# Reading a minibinder's interface with a glutamine amidotransferase domain

The binder covers a patch of strands and loops on a glutamine amidotransferase domain-containing protein. This surface offers aromatic and aliphatic side chains, a stretch of backbone open to hydrogen bonding, and several charged groups.

Target sequence: MLRSLNILVVDNKSKHYQEIEDYLRKKGATIIKADPLKADIKKINFDIVGGAILTGGNDFLIEKKRKFNYNVIRFLNNKPILGICYGHEFLIEYYKGHLYHMKWRSQGFSYVQIIKSNSLVEKGKLSVYKGHSYATGILPEDLEDLAHSSDCEYEMIQHKSHPHFGVQFHPEMTKDGKIIFDNFLNLCRKRMI

Starting binder, 63 residues long: MTEEEDKEYRKEFREAMREAFREMEEAGLTGIPKIEVPDDPKNGKPSIRAILEELLKLIERLR

The two are predicted to dock like this:
Amino acid sequence: MLRSLNILVVDNKSKHYQEIEDYLRKKGATIIKADPLKADIKKINFDIVGGAILTGGNDFLIEKKRKFNYNVIRFLNNKPILGICYGHEFLIEYYKGHLYHMKWRSQGFSYVQIIKSNSLVEKGKLSVYKGHSYATGILPEDLEDLAHSSDCEYEMIQHKSHPHFGVQFHPEMTKDGKIIFDNFLNLCRKRMI
Amino acid sequence: MTEEEDKEYRKEFREAMREAFREMEEAGLTGIPKIEVPDDPKNGKPSIRAILEELLKLIERLR
């Protein structure tokens, strides 16, 4: 019997949560959904979690939401994590980077340049959807930058030793971006063996 | 922009941001700074000089 892949999805109040959920289910993953404002971290069985997605959302500065996301990163230090938009920003802060608030919100369809092939995507130009007001100013020493765009220096990052990835854009909203989900799920499955 | 020019821009960006956040910390400015940065007309990217100037303006407002 093939083991089911359980993906913990921390829903930071993403406007695109349903797109993420639908795509993961289409690709055969079982979803464990957590609302960081209501869920009890102690009741999550991290042993059965094969990977996690930290979604985009709103109200980045709510301390309870931040603490919940940080605990997920800590408990899953050896399992894949994909942080999207706000989730990317939580990874930056967890690893001791610094954010700044942009003058103008980066919003709409755009392109990012992937500068290094990695487990999630090959080097090249990727068509993405953007929707963020924060950007990374200080990249943590333990993180490697993988992409940039015209208005955002650190569009994609990975940890140098943990299987943790962040994207400032929304991969759920474009065909090119969904390649990142496909490869993230493959990474999770490979590590279950 | 050439690969070499992009590499140099990115190095300068990192150095400017490290300096700016160090100066913010020394001045006691906490939180996430809001930066109003025009694009550099030479390359279409955020102006590194303007990043530093904007952060210094924020610091002077504390004094």

At the outset, the binder's first helix lays F13, M17, R18 and F21 across a surface formed by target H98, Y100, G137, I138 and E153, while binder R10 makes salt bridges with target D145 and E153. The binder's loop, from I32 to E36, runs beside target L99 to K103.

Every structure here is predicted, and every statement about binding rests on a computed assessment of the interface, with nothing measured. Each variant is built on the best design so far, called the working design, and compared with it.

## Variant 1

What happens to binding of the target when the binder carries K34L?

Prediction: Binding probably stays level.

In the binder's loop, K34 rests against target H101, whereas leucine only grazes target L99. Binder I32 also leaves target H101, while binder R14 gains a salt bridge to target D145 and a hydrogen bond to target Y154. The lysine's contact seems dispensable, or else these gains offset its loss. The starting sequence remains the working design.

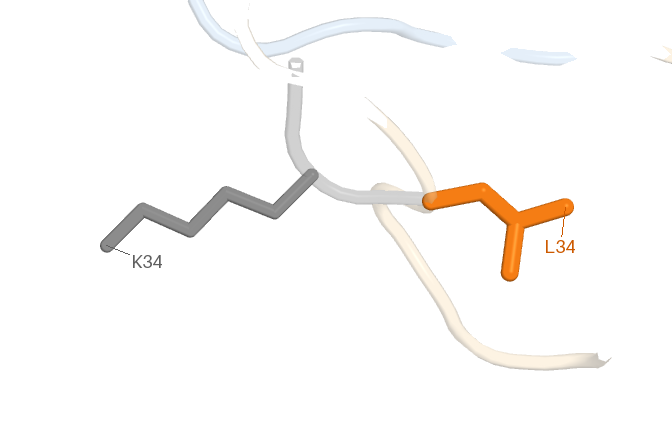
K34L, with the old binder laid onto the new pose, the old side chain gray and the new one orange; target residues, blue in the close-ups, are too distant to be drawn here. The close-ups each come from a single predicted structure, whose polar contacts are dashed; a bond that most other predictions lack is treated as absent in the text.

## Variant 2

What's the likely effect of I32V?

Prediction: Likely no real change in binding.

Binder I32 sits among target F60, L99, Y100, H101 and Y134. Valine, one carbon smaller, keeps L99, Y100 and Y134, and binder R14 again reaches target D145 and Y154. A smaller hydrophobic side chain appears sufficient in this largely aromatic niche. The working design keeps I32.

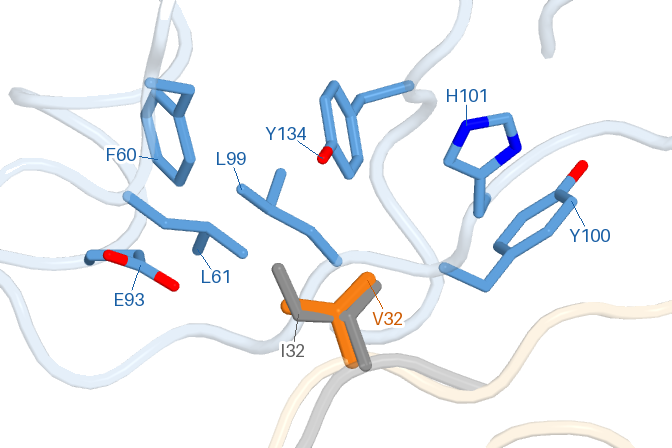
I32V among target F60, L99, Y100, H101 and Y134.

## Variant 3

What is the verdict on R10Q together with P33L?

Prediction: Detrimental to modelled binding.

On the first helix, neutral glutamine replaces R10's salt bridges to target D145 and E153 with a hydrogen bond to D145. In the loop, L33 keeps proline's contacts and adds backbone bonding to target L99, but binder I35 loses its hold on target Y100 and H101. Either the missing charge or the rearranged loop could be responsible. Neither mutation is kept.

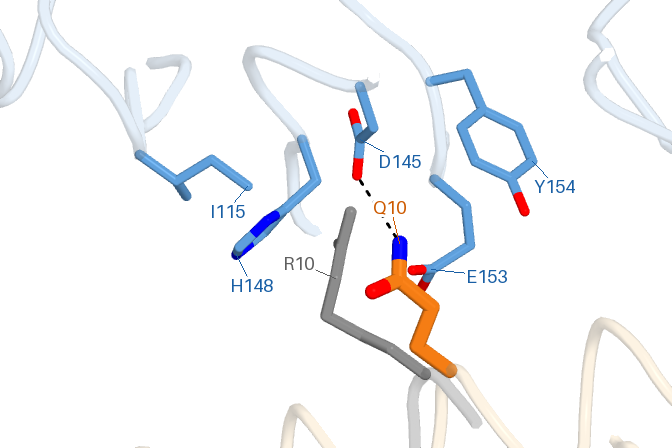
R10Q near target D145, H148, E153 and Y154.

## Variant 4

How would you rate F13L as a modification to the binder?

Prediction: Harmful, most likely.

At this helix position, both phenylalanine and leucine lie against target E153, and binder R14 even gains salt bridges to target D145 and E153. The contacts alone do not explain the loss, though the broad ring may cover this surface better than leucine can. F13 stays.

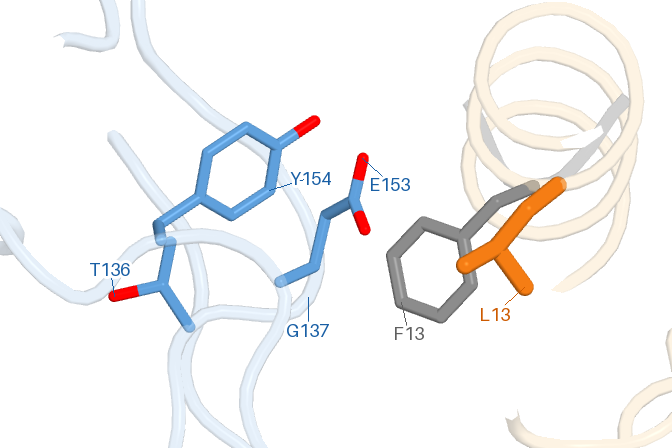
F13L beside target T136, G137, E153 and Y154.

## Variant 5

Assume K34Y and I35T are introduced together. Is binding to the target predicted to drop?

Prediction: Yes, it is predicted to drop.

In the working design, K34 touches target H101, while I35 leans on target Y100 and makes backbone hydrogen bonds with target H101 and K103. The variant cannot be placed reliably on the target, so its new contacts are unknown and neither loop mutation can be singled out. Both are set aside.

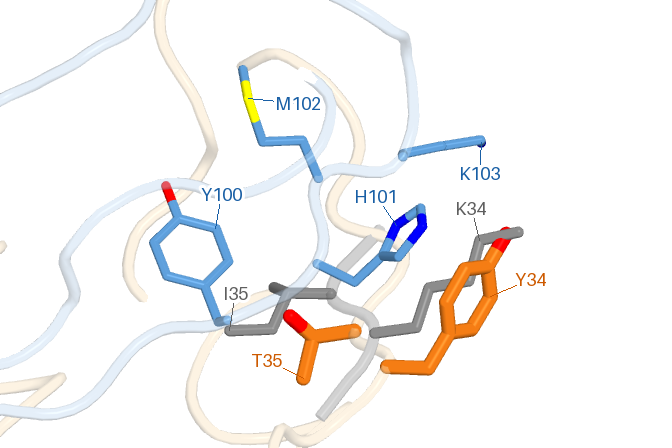
K34Y and I35T with target Y100, H101, M102 and K103.

## Variant 6

What consequence does L58Q have for binding to the target?

Prediction: Essentially none is expected.

Position 58 lies on the binder's second helix, where neither leucine nor glutamine makes lasting contact with the target. That probably explains why a polar replacement matters so little. Binder R14 picks up contacts with target E153 and Y154 without evident benefit, and the working design is unchanged.

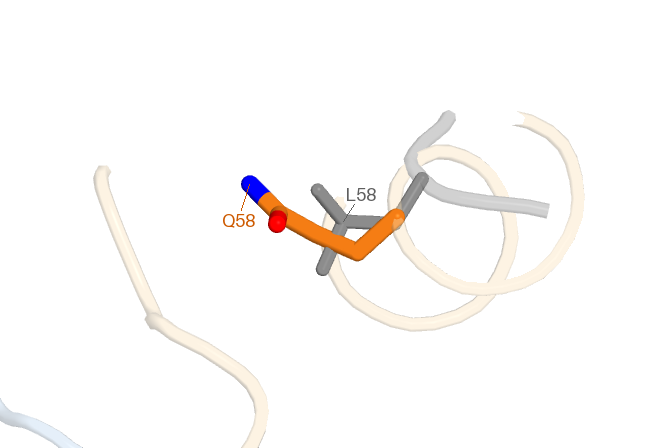
L58Q, with no target residue near enough to be drawn.

## Variant 7

What happens to binding when the binder carries D39P?

Prediction: Binding probably improves.

Loop residue D39 has no consistent partner on the target, but proline settles against target W104. Binder F13 and V37 gain contact with target Y100, and V37 forms a backbone hydrogen bond with target H101 as binder P33 gives one up. Binder I32 leaves target Y100 and H101.

Proline suits an aromatic neighbour and restricts the backbone, so the gain may come from packing, from shaping the loop, or both. D39P enters the working design.

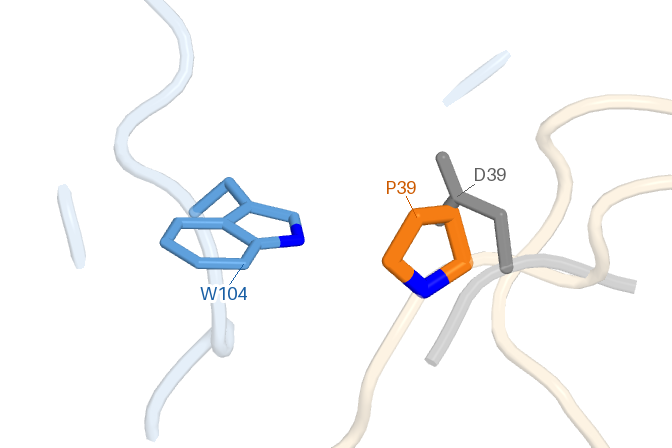
D39P beside target W104, with the old binder laid onto the new pose.

## Variant 8

What's the likely effect of V37N?

Prediction: Likely a loss in binding.

Binder V37 touches target Y100 and pairs its backbone with target H101 and K103. Asparagine instead meets target M102 and hydrogen-bonds to the backbone of K103. Binder I32 and P33 recover earlier contacts, but on the helix Y9 loses target E153 and F13 loses target Y100 and G137. The cost may therefore lie partly beyond the loop. V37 is retained.

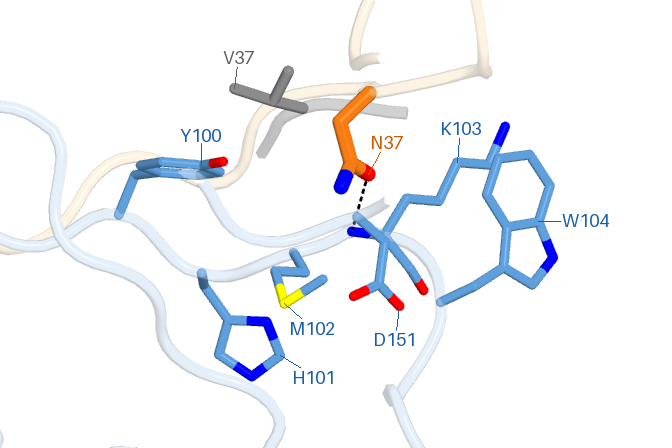
V37N near target Y100, H101, M102 and K103.

## Variant 9

What is the verdict on P33F?

Prediction: Neutral for modelled binding.

In the working design's loop, P33 contacts target Y100, H101 and Y134. Phenylalanine keeps Y134 and exchanges the others for target F60 and L61. This looks like an even trade between neighbouring packing surfaces, and P33 stays.

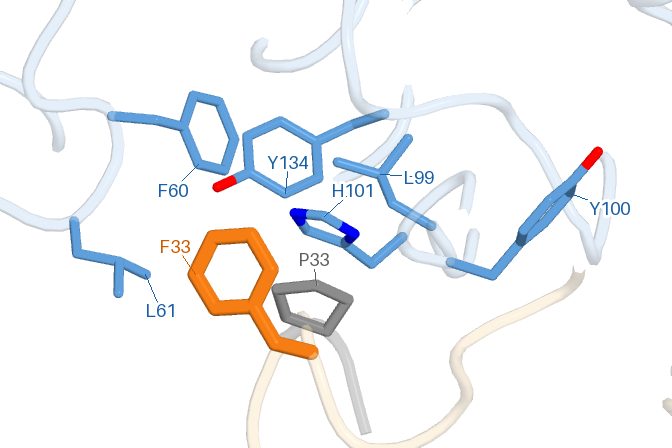
P33F among target F60, L61, Y100, H101 and Y134.

## Variant 10

How would you rate the mutation P39Q?

Prediction: Harmful, most likely.

Glutamine gives up proline's contact with target W104 and only brushes target S150. Binder V37 loses its backbone bonds to target H101 and K103, although binder residues 32 to 34 regain some contacts. Both aspartate and glutamine fare worse than proline here, which supports the idea that its ring organizes the loop. The working design keeps P39.

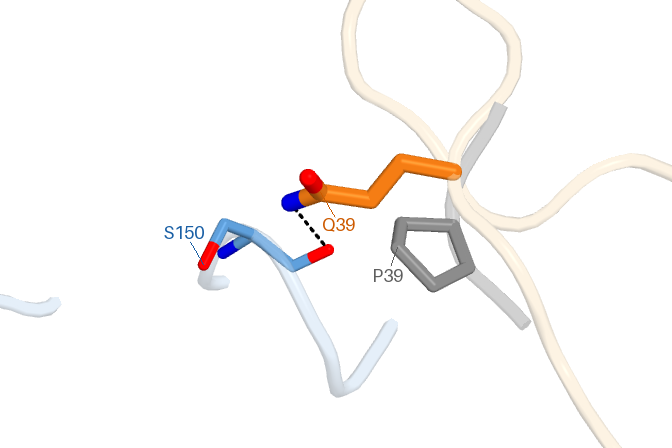
P39Q near target S150, with the old binder laid onto the new pose.

## Variant 11

Assume V37S is introduced. Is binding predicted to drop?

Prediction: No, it is predicted to stay level.

Serine makes only glancing contact with target K103, giving up valine's packing on target Y100 and its backbone bonds. Binder residues 32 to 34 regain contacts with target Y100 and H101.

Valine is evidently not essential, and polarity alone cannot explain the asparagine result. One possible difference is that serine spares the contacts of binder Y9 with target E153 and of binder F13 with target Y100. V37 remains in place.

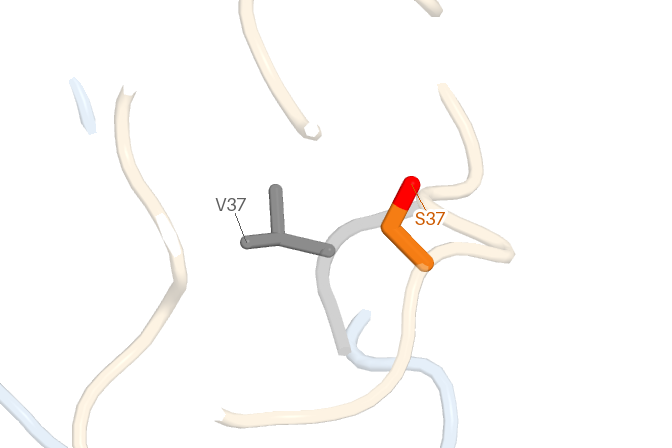
V37S, with the old binder laid onto the new pose and no target residue close enough to show.

## Variant 12

What consequence does M17V have for binding?

Prediction: Binding is expected to weaken.

From the first helix, M17 spans target Y100 and G137, while valine reaches only G137. The binder shifts on the target, and despite some new contacts, its Y9 leaves target E153 and its I32 leaves target F60. Methionine's long, flexible side chain probably fills space that valine cannot, and valine is also less suited to a helix. M17 stays.

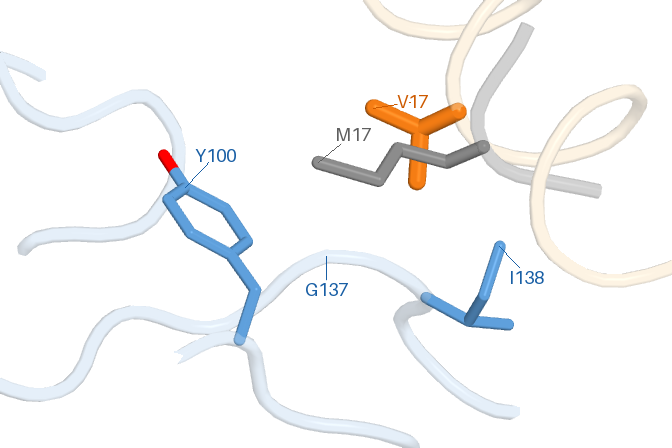
M17V with target Y100, G137 and I138.

## Variant 13

What happens to binding when the binder carries both R18Q and F21M?

Prediction: Binding probably deteriorates.

Both positions are on the first helix. R18 only skims target I138 in the working design, and glutamine rests against it. M21 keeps phenylalanine's partners, target H98 and I138, so no lost contact explains the result. A flat ring may fit there better than methionine, but the removal of arginine's charge could also matter. Neither mutation is carried forward.

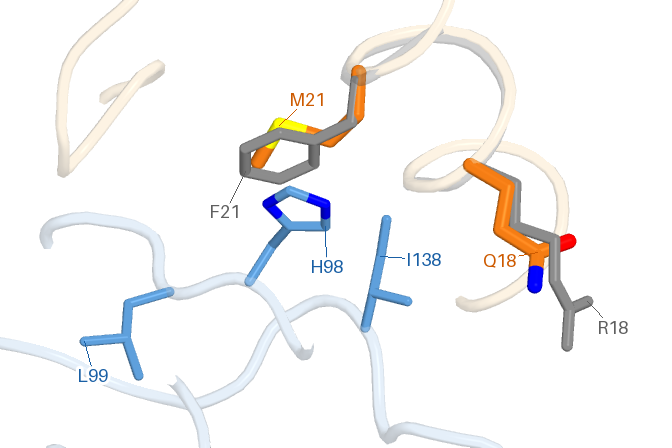
R18Q and F21M beside target H98, L99 and I138.

## Variant 14

What's the likely effect of combining R10L with V37M?

Prediction: Likely a loss in binding.

Binder R10, which now hydrogen-bonds to target H148, becomes a leucine lying against target E153 and Y154. In the loop, M37 still touches target Y100 but lacks valine's backbone bonds, and binder F13 loses target Y100 and G137. Leucine cannot pair with the acidic groups nearby, a plausible cost that cannot be separated from the loop change. The working design takes neither mutation.

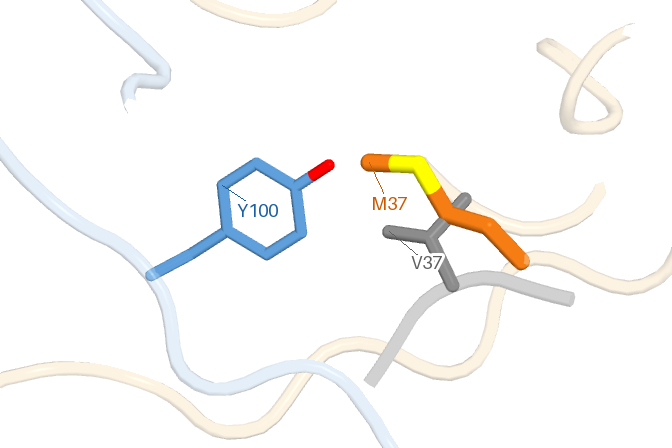
V37M beside target Y100, with the old binder laid onto the new pose.

## Variant 15

What is the verdict on K45R?

Prediction: Beneficial for modelled binding.

Loop residue K45 forms a salt bridge with target E153. Arginine preserves it while also lying against target H148 and hydrogen-bonding to it. Its flat guanidinium group, rich in hydrogen-bond donors, probably serves both partners more easily than lysine's amine.

Other contacts rearrange too: binder R10 meets target I115, and binder F13 moves from target Y100 and G137 to Y154. K45R joins D39P in the working design.

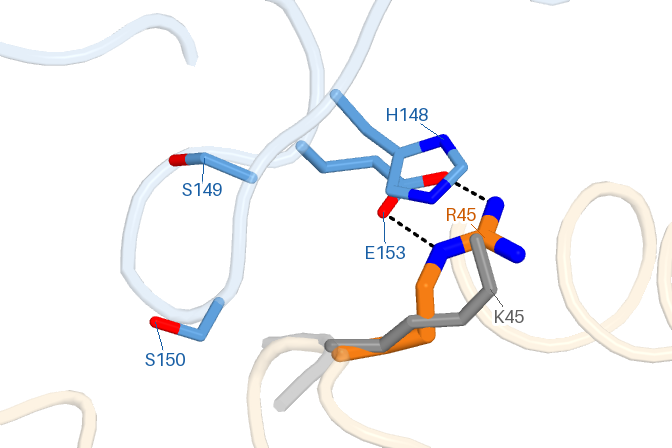
K45R with target H148, S149, S150 and E153, the old binder laid onto the new pose.

## Variant 16

How would you rate I35E as a modification?

Prediction: Neutral, most likely.

Binder I35 rests on target Y100 and bonds through its backbone to target H101 and K103, whereas glutamate scarcely reaches H101. Meanwhile binder F13 returns to target Y100 and G137, and binder M17 gains target I138. These helix contacts may compensate for the looser loop. The working design keeps I35.

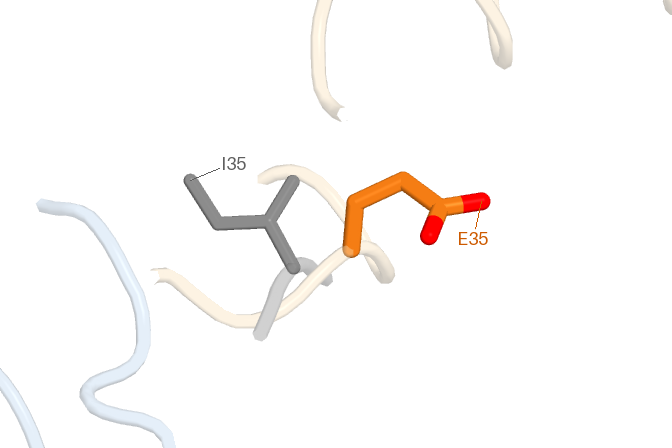
I35E, with the old binder laid onto the new pose and no target residue within drawing range.

## Variant 17

Assume I35L and E36D are introduced together. Is binding predicted to drop?

Prediction: No, it is predicted to rise.

L35 keeps the packing on target Y100 and the backbone bond to target H101, though not the one to target K103. Binder E36 touches target K103 and W104; the shorter aspartate leaves W104 but forms a salt bridge with K103. Better charge pairing is an appealing explanation, yet neither mutation is tested alone, so the credit belongs to the pair. Both enter the working design.

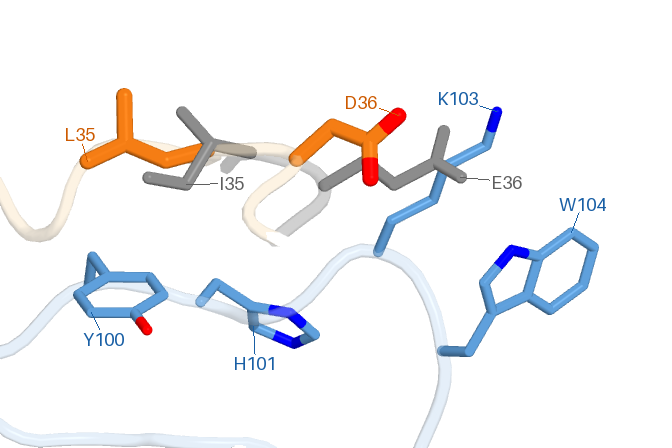
I35L and E36D alongside target Y100, H101, K103 and W104.

## Variant 18

What consequence does L35T have for binding?

Prediction: Binding is expected to become much weaker.

Threonine makes backbone bonds with target H101 and K103 but loses leucine's packing on target Y100. Binder V37 also leaves Y100, and binder Y9 and F13 lose target E153 and Y154 respectively, although binder R10 gains a salt bridge with E153.

Since glutamate is tolerated at position 35 in an earlier working design, lost hydrophobic contact cannot be the whole story. Perhaps threonine holds the loop against the target in a way that spoils neighbouring packing. L35 stays.

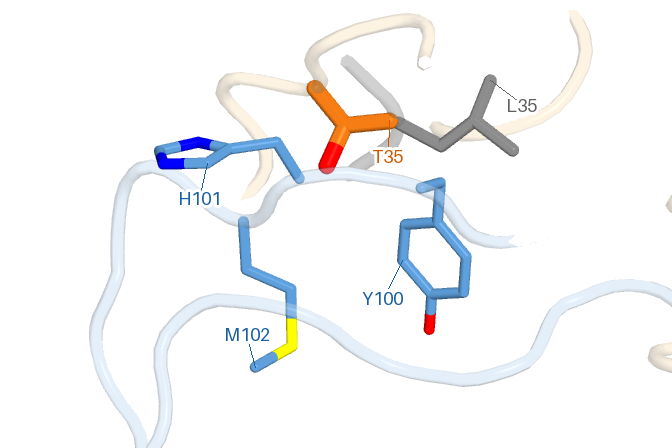
L35T beside target Y100, H101 and M102.

## The best design and what the target favors

The best design overall is variant 17, which carries I35L, E36D, D39P and K45R. Its predicted binding is far better than that of the starting sequence, and its interface is modelled with confidence.

Final sequence: MTEEEDKEYRKEFREAMREAFREMEEAGLTGIPKLDVPPDPKNGRPSIRAILEELLKLIERLR

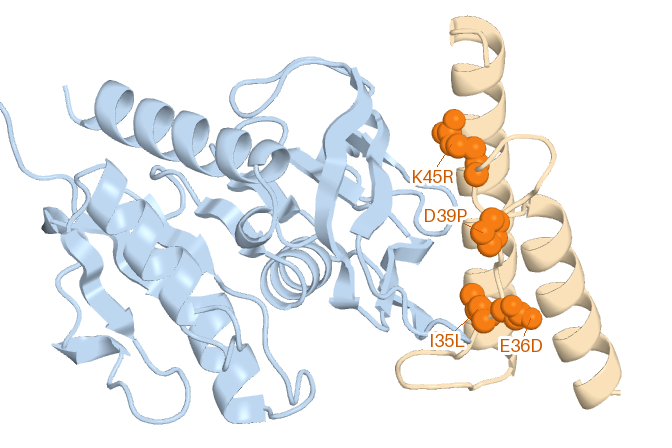
The whole final complex, with the target pale blue, the binder pale orange and the side chains that differ from the start as orange spheres.

On the binder's first helix, the predictions favor large hydrophobic side chains: phenylalanine at 13 against target E153 and Y154, and methionine at 17 across target Y100 and G137. Binder F21, over target H98 and I138, and binder R10, paired with target D145, also look worth keeping, although their evidence comes only from double mutations.

In the loop, they favor leucine at 35 against target Y100 together with aspartate at 36 beside target K103, along with backbone pairing to target H101. Arginine at 45 suits target H148 and E153. Proline is preferred at 39; because it ends up against target S150 and D151 instead of W104, its shape may matter more than any particular partner.

Binder positions 32, 33, 34 and 58 each tolerate a substitution with little predicted effect, and position 37 accepts serine. The predictions argue against leucine at 13, valine at 17, asparagine at 37, a return to a flexible polar residue at 39 and, most strongly, threonine at 35.